# Shaping a minibinder for a lipocalin-like protein

An arginine stands beside a cluster of aromatic side chains on the target, a lipocalin-like domain-containing protein from Vibrionaceae, offering a positive charge next to an oily surface.

Target sequence: MKRLLLIAFSVALVACSATEETKVHPKIKVDRSLFSGTWRCATPENSEDNEISYDGKTTYANNGLLNGQALFIIEMPDGSGGFVYEVKINGTWELKHNEVHEYIDSVSVKSFNDASVPFEERFRKAIEETKVSVSTILAIDSKHLTWRSESGAVDSCIRVLE

Starting binder, 82 residues: SSSSSASDFIISFLIDIFIDALENGPDNPELTASILSLLLRAHSRGDSSFLVRRLAKYGGRYEFRPDTIRFIIRLFRRFFRR

Predicted starting complex, target first:
Amino acid sequence: MKRLLLIAFSVALVACSATEETKVHPKIKVDRSLFSGTWRCATPENSEDNEISYDGKTTYANNGLLNGQALFIIEMPDGSGGFVYEVKINGTWELKHNEVHEYIDSVSVKSFNDASVPFEERFRKAIEETKVSVSTILAIDSKHLTWRSESGAVDSCIRVLE
Amino acid sequence: SSSSSASDFIISFLIDIFIDALENGPDNPELTASILSLLLRAHSRGDSSFLVRRLAKYGGRYEFRPDTIRFIIRLFRRFFRR
């Protein structure tokens, strides 16, 4: 699950999903033109999850293509270092009511420190094995996006103008 | 939120490295121990699996006994990879 596509999808917790018990009809139909464009999604500065962070941008083109680029940082708890990867993704997307479905076509990964290099192919494979992700839009306007992954995790994003 | 979308694929990535180190011998035992510590912290922020907490008893040291390693790998595969 990629941070940007995987932001939409990898909001998935390893932990249990609190939302699987609830059967709720989608109540919001999202305008495709409101979702399309470029969104920046990043770990909040005050996040409790300091070991894993990301910052990335995904462009959802009107023709159904997407491309994304993100930086992922995994810091060891003892401060001994960590992994830093840049990920670039291409694929397709579709919007069904308030669900964004993303399909991965290609993934490339670049290591930004020496510790990352031996594990680069494993990192790429972990992303590539996520073939489809579905995220549910909870709130959206011209500047802000809040959405939930299939696992129930919630991310907030800001539209990038231009 | 308690976790981000990146957690799942990054957790899979870290699990893969950790299991490989347990099965084939760690090239860097300190890194392997740090990865386990990270996995346990990530799990404690979630709410579902006690398996990672049990692994804390076995994987928080540099030295791994072979029979302990095999037990941890079996336990990890049984519960976490489901």
């Amino acid at each position: 699950m990629k941070r940007l596509l995987l932001i939409a999808f990898s909001v998935a917790l390893v932990a249990c999903s609190a939302t699987e018990e609830t059967k709720v009809h989608p109540k919001i139909k999202v305008d495709r033109s409101l979702f399309s464009g470029t969104w920046r999604c990043a770990t909040p500065e005050n996040s409790e999850d300091n070991e894993i962070s990301y910052d990335g941008k995904t462009t959802y083109a009107n023709n159904g293509l997407l491309n994304g680029q993100a930086l992922f940082i995994i810091e060891m708890p003892d401060g001994s270092g960590g992994f830093v990867y840049e990920v670039k993704i291409n694929g397709t997307w579709e919007l069904k009511h308030n669900e964004v479905h993303e399909y991965i076509d290609s993934v490339s990964v670049k290591s930004f420190n020496d510790a990352s290099v031996p594990f680069e192919e494993r990192f790429r494979k972990a992303i590539e094995e996520t073939k489809v992700s579905v995220s549910t839009i909870l709130a959206i306007d011209s500047k802000h996006l809040t959405w939930r992954s299939e696992s129930g995790a919630v991310d907030s994003c800001i539209r990038v103008l231009e | 939120s308690s976790s981000s979308s990146a957690s799942d694929f990054i957790i899979s990535f870290l699990i893969d490295i950790f299991i490989d180190a347990l099965e084939n011998g760690p090239d860097n035992p300190e890194l392997t121990a740090s990865i386990l510590s990270l996995l346990l912290r990530a799990h404690s922020r979630g709410d579902s699996s006690f398996l990672v907490r049990r692994l804390a008893k076995y994987g928080g040291r540099y030295e791994f006994r072979p029979d302990t390693i095999r037990f941890i790998i079996r336990l990890f595969r049984r519960f976490f990879r489901r």

That arginine, target Arg122, pairs with Asp16 and Asp20 on the binder's first helix, while the second helix lies against target Glu51, Met76 and Pro77. All structures and outcomes here are computed, not measured, with each effect drawn from comparing predicted interfaces. Every variant mutates the baseline, the best binder so far.

## 1. Ile10Tyr/Phe13Tyr

Does Ile10Tyr/Phe13Tyr cost anything in predicted binding? Yes, a great deal, so the starting design remains the baseline.

In the first helix, Ile10 rests against target Ile52, Ile74 and Phe123, and Phe13 nestles among target residues including Phe83, Tyr85, Phe119 and Phe123. The variant cannot be placed reliably. These oily surroundings may not accommodate extra bulk and hydroxyl groups, though neither mutation is tested alone.

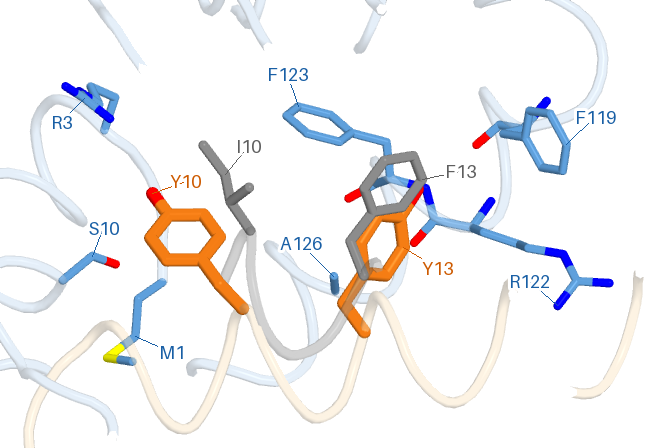
Ile10Tyr/Phe13Tyr is laid onto the earlier pose near target Phe119, Arg122 and Phe123, with old side chains gray, new ones orange and target residues blue. In every panel, a dashed line is a polar contact in that particular model; the description keeps to bonds found in a majority of the models.

## 2. Asp8Asn/Ile11Arg

How would binding shift if the binder took on Asp8Asn/Ile11Arg? It is predicted to weaken, and the pair is dropped.

On the first helix, Asp8 only grazes target Met1 and Ser151, and Ile11 has no consistent partner. The mutations make the helix more positive and leave the pose uncertain, but such sparse contacts do not explain the loss.

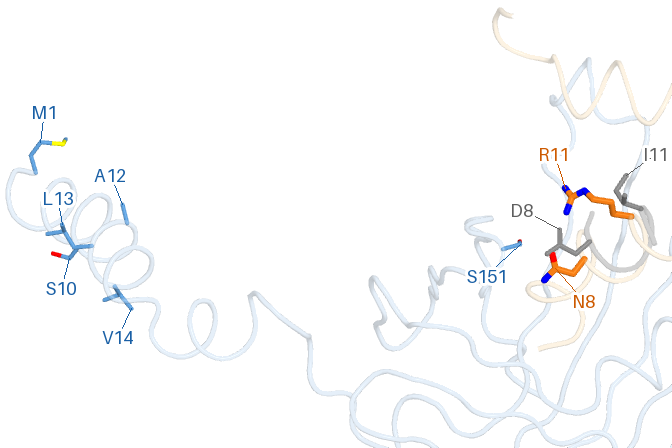
Asp8Asn/Ile11Arg is shown with target Met1, Leu13 and Ser151.

## 3. Arg41Trp

Would Arg41Trp compromise the binder's hold? Yes, the modelled hold loosens, so arginine stays.

From the second helix, Arg41 forms a salt bridge with target Glu51 and leans on target Pro77. Tryptophan could cover a proline but cannot supply the charge. Losing the ion pair is a plausible cause, although the variant has no dependable pose to inspect.

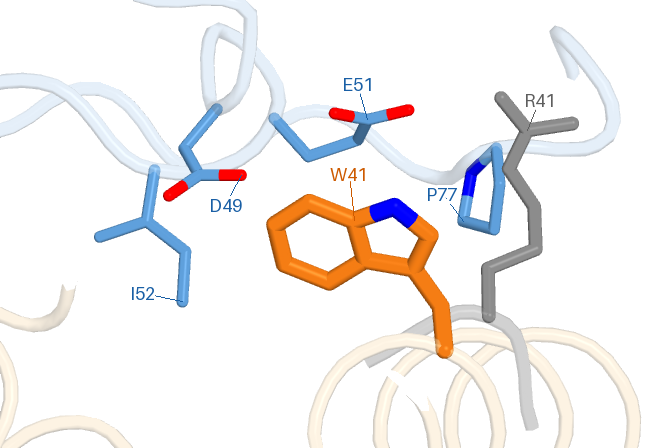
Arg41Trp appears with target Asp49, Glu51 and Pro77.

## 4. Asp8Glu/Phe13Tyr

Is it true that Asp8Glu/Phe13Tyr and the baseline bind about equally? No, the variant is predicted to bind worse and is set aside.

Glutamate lengthens the barely engaged Asp8 while keeping its charge, and tyrosine again adds a hydroxyl to the ring facing the target's aromatic cluster. No clear pose emerges. Burying a hydroxyl without a partner is costly, which makes Phe13Tyr the likelier culprit without proving it.

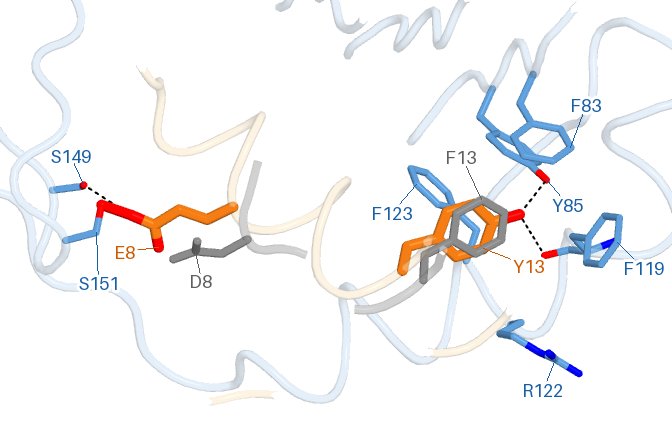
Asp8Glu/Phe13Tyr is drawn with target Phe83, Tyr85, Phe123 and Ser151.

## 5. Ser2Tyr/Phe13Met

Does Ser2Tyr/Phe13Met sacrifice any binding? Yes, computed binding falls, and the baseline stands.

Ser2, at the start of the first helix, merely brushes target Leu13, whereas Phe13 is well surrounded. The variant's placement is unresolved. Methionine is hydrophobic but flexible and may fill the aromatic cluster less well than a flat ring, though the new tyrosine could also contribute.

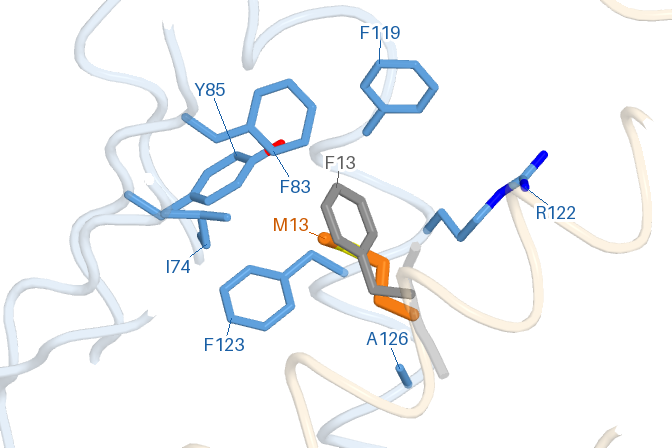
Phe13Met is shown among target Ile74, Phe83, Tyr85, Phe119 and Phe123.

## 6. Ala6Leu/Ile10Tyr

Which way would binding move with Ala6Leu/Ile10Tyr? It is expected to weaken, so neither mutation is kept.

Ala6 touches target Phe72, and Ile10, one helical turn along, meets target Ile52 and Ile74. Enlarging both may crowd this face of the helix against the target's strands, but without a trustworthy pose that remains an inference.

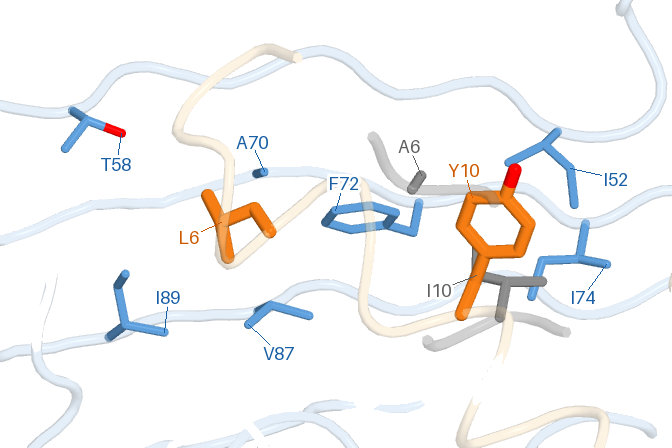
Ala6Leu/Ile10Tyr appears with target Ile52, Phe72 and Ile74.

## 7. Ser7Lys/Phe9Ile

Is Ser7Lys/Phe9Ile likely to loosen the binder's grip? No, the predicted grip tightens, and this variant becomes the baseline.

In the first helix, Ser7 has no steady partner, while Lys7 just reaches target Asp49. Ile9 keeps phenylalanine's contacts with target Phe123 and Ile127 but gives up Phe72. The pose shifts, taking binder Ile10 off target Phe123 and binder Leu14 off target Phe83. A smaller side chain may let the helix settle better, and lysine may add electrostatic attraction, but their shares cannot be separated.

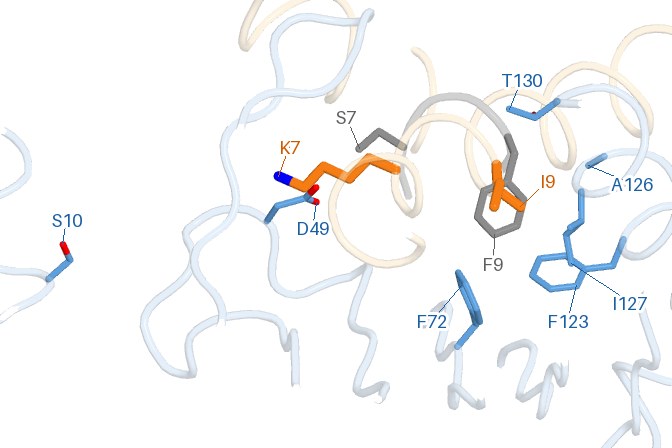
Ser7Lys/Phe9Ile is drawn with target Asp49, Phe72, Phe123 and Ile127.

## 8. Ser1Gly

Do the Ser1Gly variant and the baseline bind about equally? Yes, the predictions are about level, and serine stays.

At the binder's tip, Ser1 hydrogen-bonds through its backbone to target Glu102. Glycine only skims target Glu102 and Trp147, which suggests that this terminal bond contributes little.

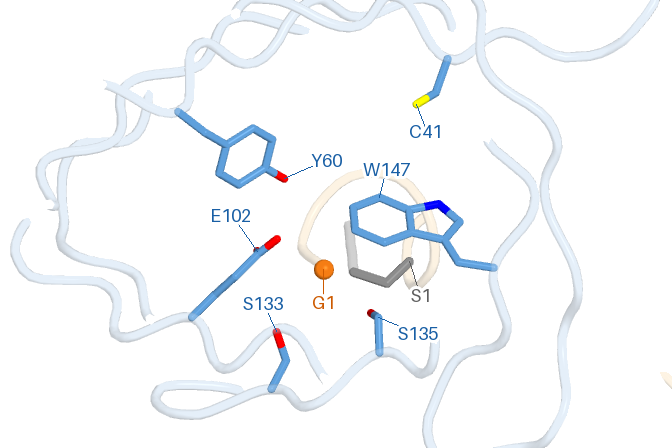
Ser1Gly is shown with target Glu102, Ser133 and Trp147.

## 9. Ser34Asn

Does Ser34Asn carry a cost in binding? No, predicted binding improves, and the mutation joins the baseline.

Ser34, in the second helix, touches target Met76 and hydrogen-bonds to Asp78. As the pose shifts, asparagine preserves both interactions, packs against target Pro77 and Asp78, and adds a hydrogen bond to the Asp78 backbone. Its longer reach and amide group seem well suited to this target loop.

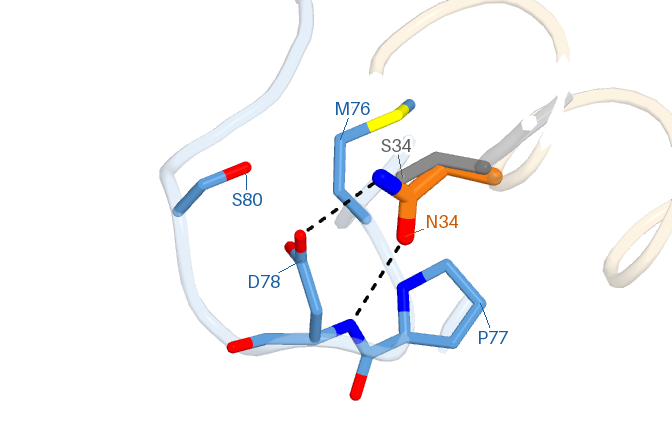
Ser34Asn appears beside target Met76, Pro77, Asp78 and Ser80.

## 10. Ser2Leu/Asp47Lys

How would binding respond to Ser2Leu/Asp47Lys? It is predicted to strengthen, and both mutations are carried forward.

Ser2 makes only glancing contacts, whereas Leu2 lies against target Tyr54, Phe72 and Ile89. The binder repositions, so that its Ser3 meets target Tyr54 and hydrogen-bonds to Asp155, and its Ile9 reaches target Ala126. Position 47, in the third helix, has no lasting contact before or after. Leucine covering a hydrophobic patch is the natural explanation, though the charge reversal cannot be ruled out.

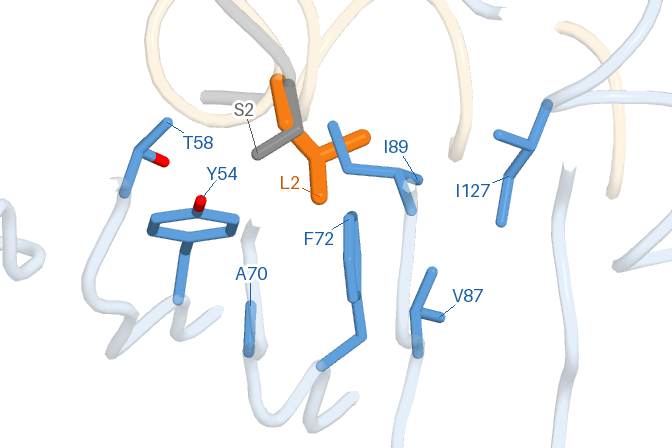
Ser2Leu is drawn with target Tyr54, Phe72 and Ile89.

## 11. Ala6Ser

Would Ala6Ser undermine the hold on the target? Probably not, since the modelled hold is about the same, and the baseline keeps alanine.

Either side chain sits against target Tyr54 and Phe72 from the first helix. Serine is apparently small enough to fit, while its hydroxyl brings no evident benefit.

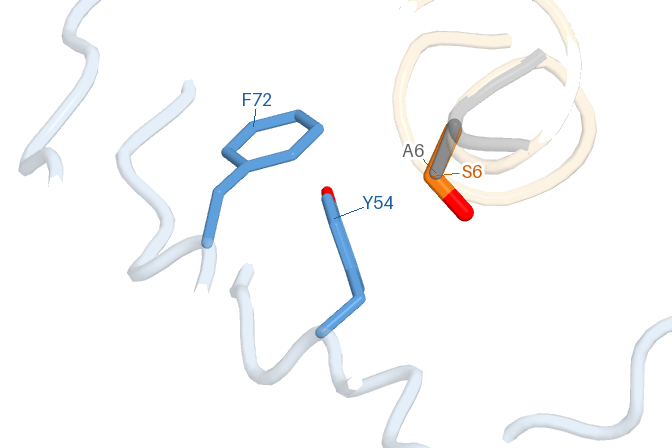
Ala6Ser is shown beside target Tyr54 and Phe72.

## 12. Ala6Ser/Ile10Thr

Is it true that Ala6Ser/Ile10Thr binds about as well as the baseline? Yes, by prediction, so the baseline is unchanged.

Ser6 retains alanine's contacts. Thr10 still meets target Ile52 and Ile74 but lacks the contact Ile10 now makes with Phe72, and binder Ile9 loses target Phe123. Since Ala6Ser alone is neutral, threonine also appears tolerated, perhaps because it is compact and branched like isoleucine.

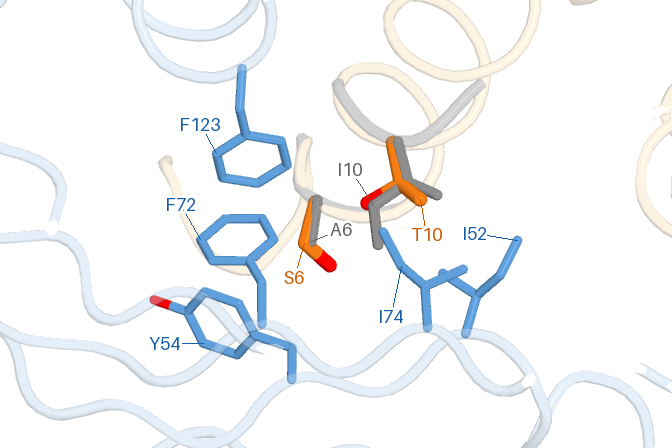
Ala6Ser/Ile10Thr appears with target Ile52, Tyr54, Phe72 and Ile74.

## 13. Ser3Tyr/Phe64Tyr

Does Ser3Tyr/Phe64Tyr give up any binding? Yes, computed binding drops, and the pair is discarded.

Early in the first helix, Ser3 touches target Cys41 and Tyr54 and hydrogen-bonds to Asp155. Tyrosine instead spreads across target Tyr54, Gly56, Ala70 and Phe72, bonding to Thr58 and the Gln69 backbone. The pose moves, and binder Leu2, Ser4 and Ile9 lose target Tyr54, Ser149 and Phe123, respectively. Binder loop position 64 has no steady contact either way. The ring at position 3 may displace more useful interactions than it creates, though it is not tested alone.

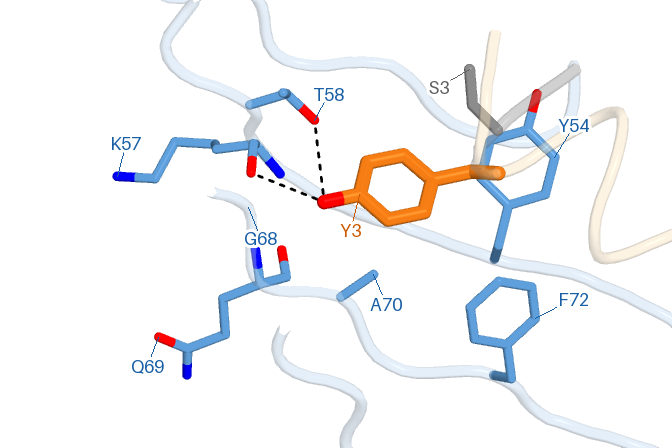
Ser3Tyr is drawn with target Tyr54, Thr58, Gln69 and Phe72.

## 14. Leu31Trp

What would happen to binding with Leu31Trp? It is expected to weaken, so leucine remains.

Both residues reach from the second helix to target Met76, Phe83 and Phe119. With tryptophan, binder Ile9 gains target Phe72 and binder Ile35 gains target Met76, but binder Asn34 loses its bond to the backbone of target Asp78. The larger ring may nudge the helix out of its preferred fit with that loop.

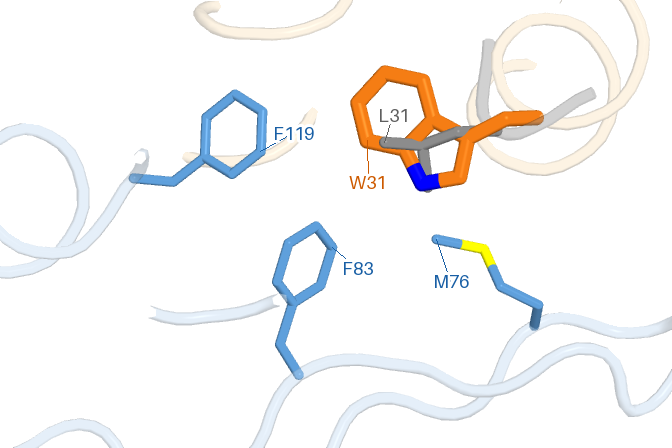
Leu31Trp is shown among target Met76, Phe83 and Phe119.

## 15. Ser5Asp/Leu40Thr

Would Ser5Asp/Leu40Thr compromise the grip? That is unlikely, as the predicted grip stays about the same, and neither mutation is adopted.

On the first helix, Ser5 brushes target Thr130 and Ser133, while aspartate hydrogen-bonds to Ser133. Position 40, on the second helix, finds no regular partner in either form. The new bond may only repay the cost of stripping water from a charged group.

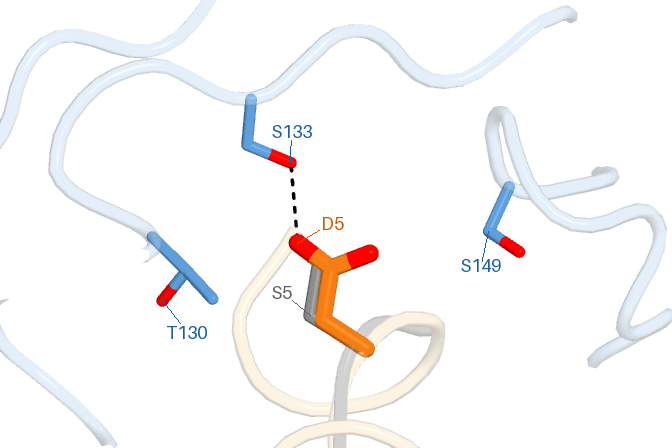
Ser5Asp appears with target Thr130, Ser133 and Ser149.

## 16. Gly46Phe

Are the Gly46Phe variant and the baseline about evenly matched? Yes, their computed binding is similar, and glycine stays.

Neither residue engages the target steadily from the loop after the second helix, so the ring presumably has little to offer. Binder Ile9 picks up target Phe72, with no apparent gain.

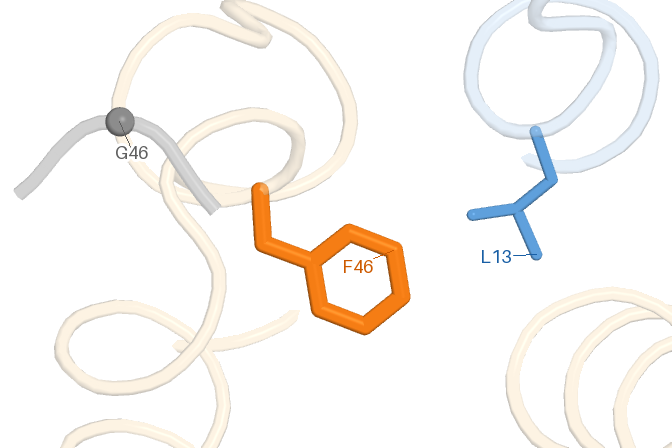
Gly46Phe is shown with target Leu13, the old binder laid onto the new pose.

## 17. Arg45Tyr

Does Arg45Tyr cost any binding? No, predicted binding holds about level, and the baseline keeps arginine.

Arg45, in the second helix, forms salt bridges with target Asp49 and Glu51 and hydrogen-bonds to the Glu48 backbone. Tyrosine trades these bonds for packing against target Glu48 and Asp49, while binder Ile9 gains target Phe72. The packing may compensate, or these salt bridges may be worth little.

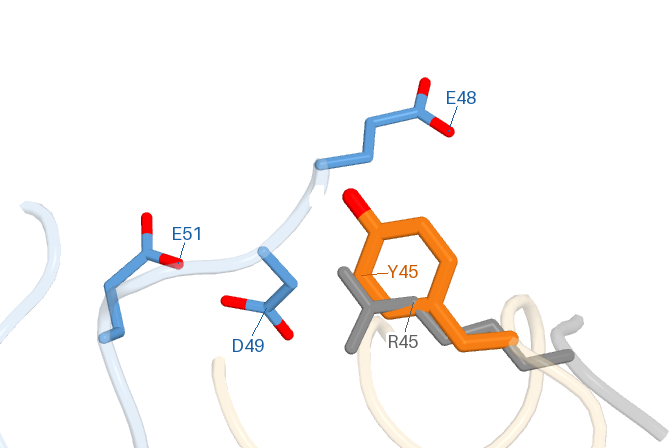
Arg45Tyr is drawn with target Glu48, Asp49 and Glu51.

## What this target wants from a binder

The best design is variant 10, which carries Ser2Leu/Ser7Lys/Phe9Ile/Ser34Asn/Asp47Lys. Its interface is confidently modelled, and it is predicted to bind far better than the start.

Final sequence: SLSSSAKDIIISFLIDIFIDALENGPDNPELTANILSLLLRAHSRGKSSFLVRRLAKYGGRYEFRPDTIRFIIRLFRRFFRR

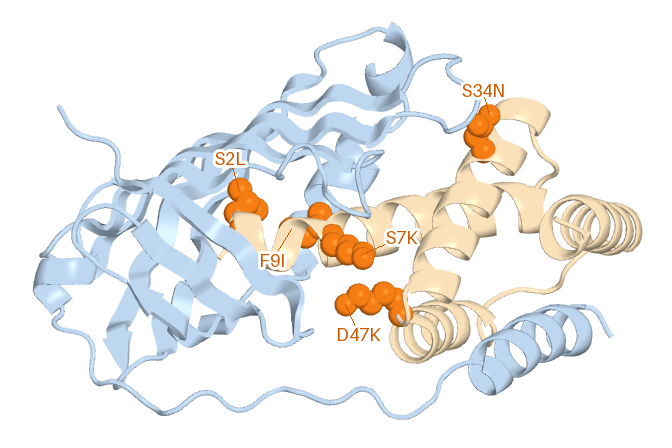
The final complex shows the target in pale blue and the binder in pale orange, with side chains that differ from the start as orange spheres.

The predictions favor a first helix with a closely fitted hydrophobic face. Binder Leu2 covers target Tyr54, Phe72 and Ile89, binder Ile9 meets target Phe123 and Ile127, and binder Phe13 fills the aromatic cluster. Small residues suit positions 3 and 6, and a compact branched one suits position 10. Most of these preferences are inferred from paired mutations.

On the second helix, they favor leucine at 31, asparagine at 34 to bond with target Asp78, and arginine at 41 opposite target Glu51, while position 45 accepts arginine or tyrosine. Binder Lys7 pairs with target Asp49 in the final model. Binder Asp16 and Asp20 keep their bridges to target Arg122, though no variant tests them.

The predictions mainly discourage added bulk where the fit is already close: tryptophan at binder position 31 or 41 and, judging from pairs, tyrosine at 3, 10 or 13. Methionine at 13, leucine at 6 and Asp8Asn/Ile11Arg also warrant caution.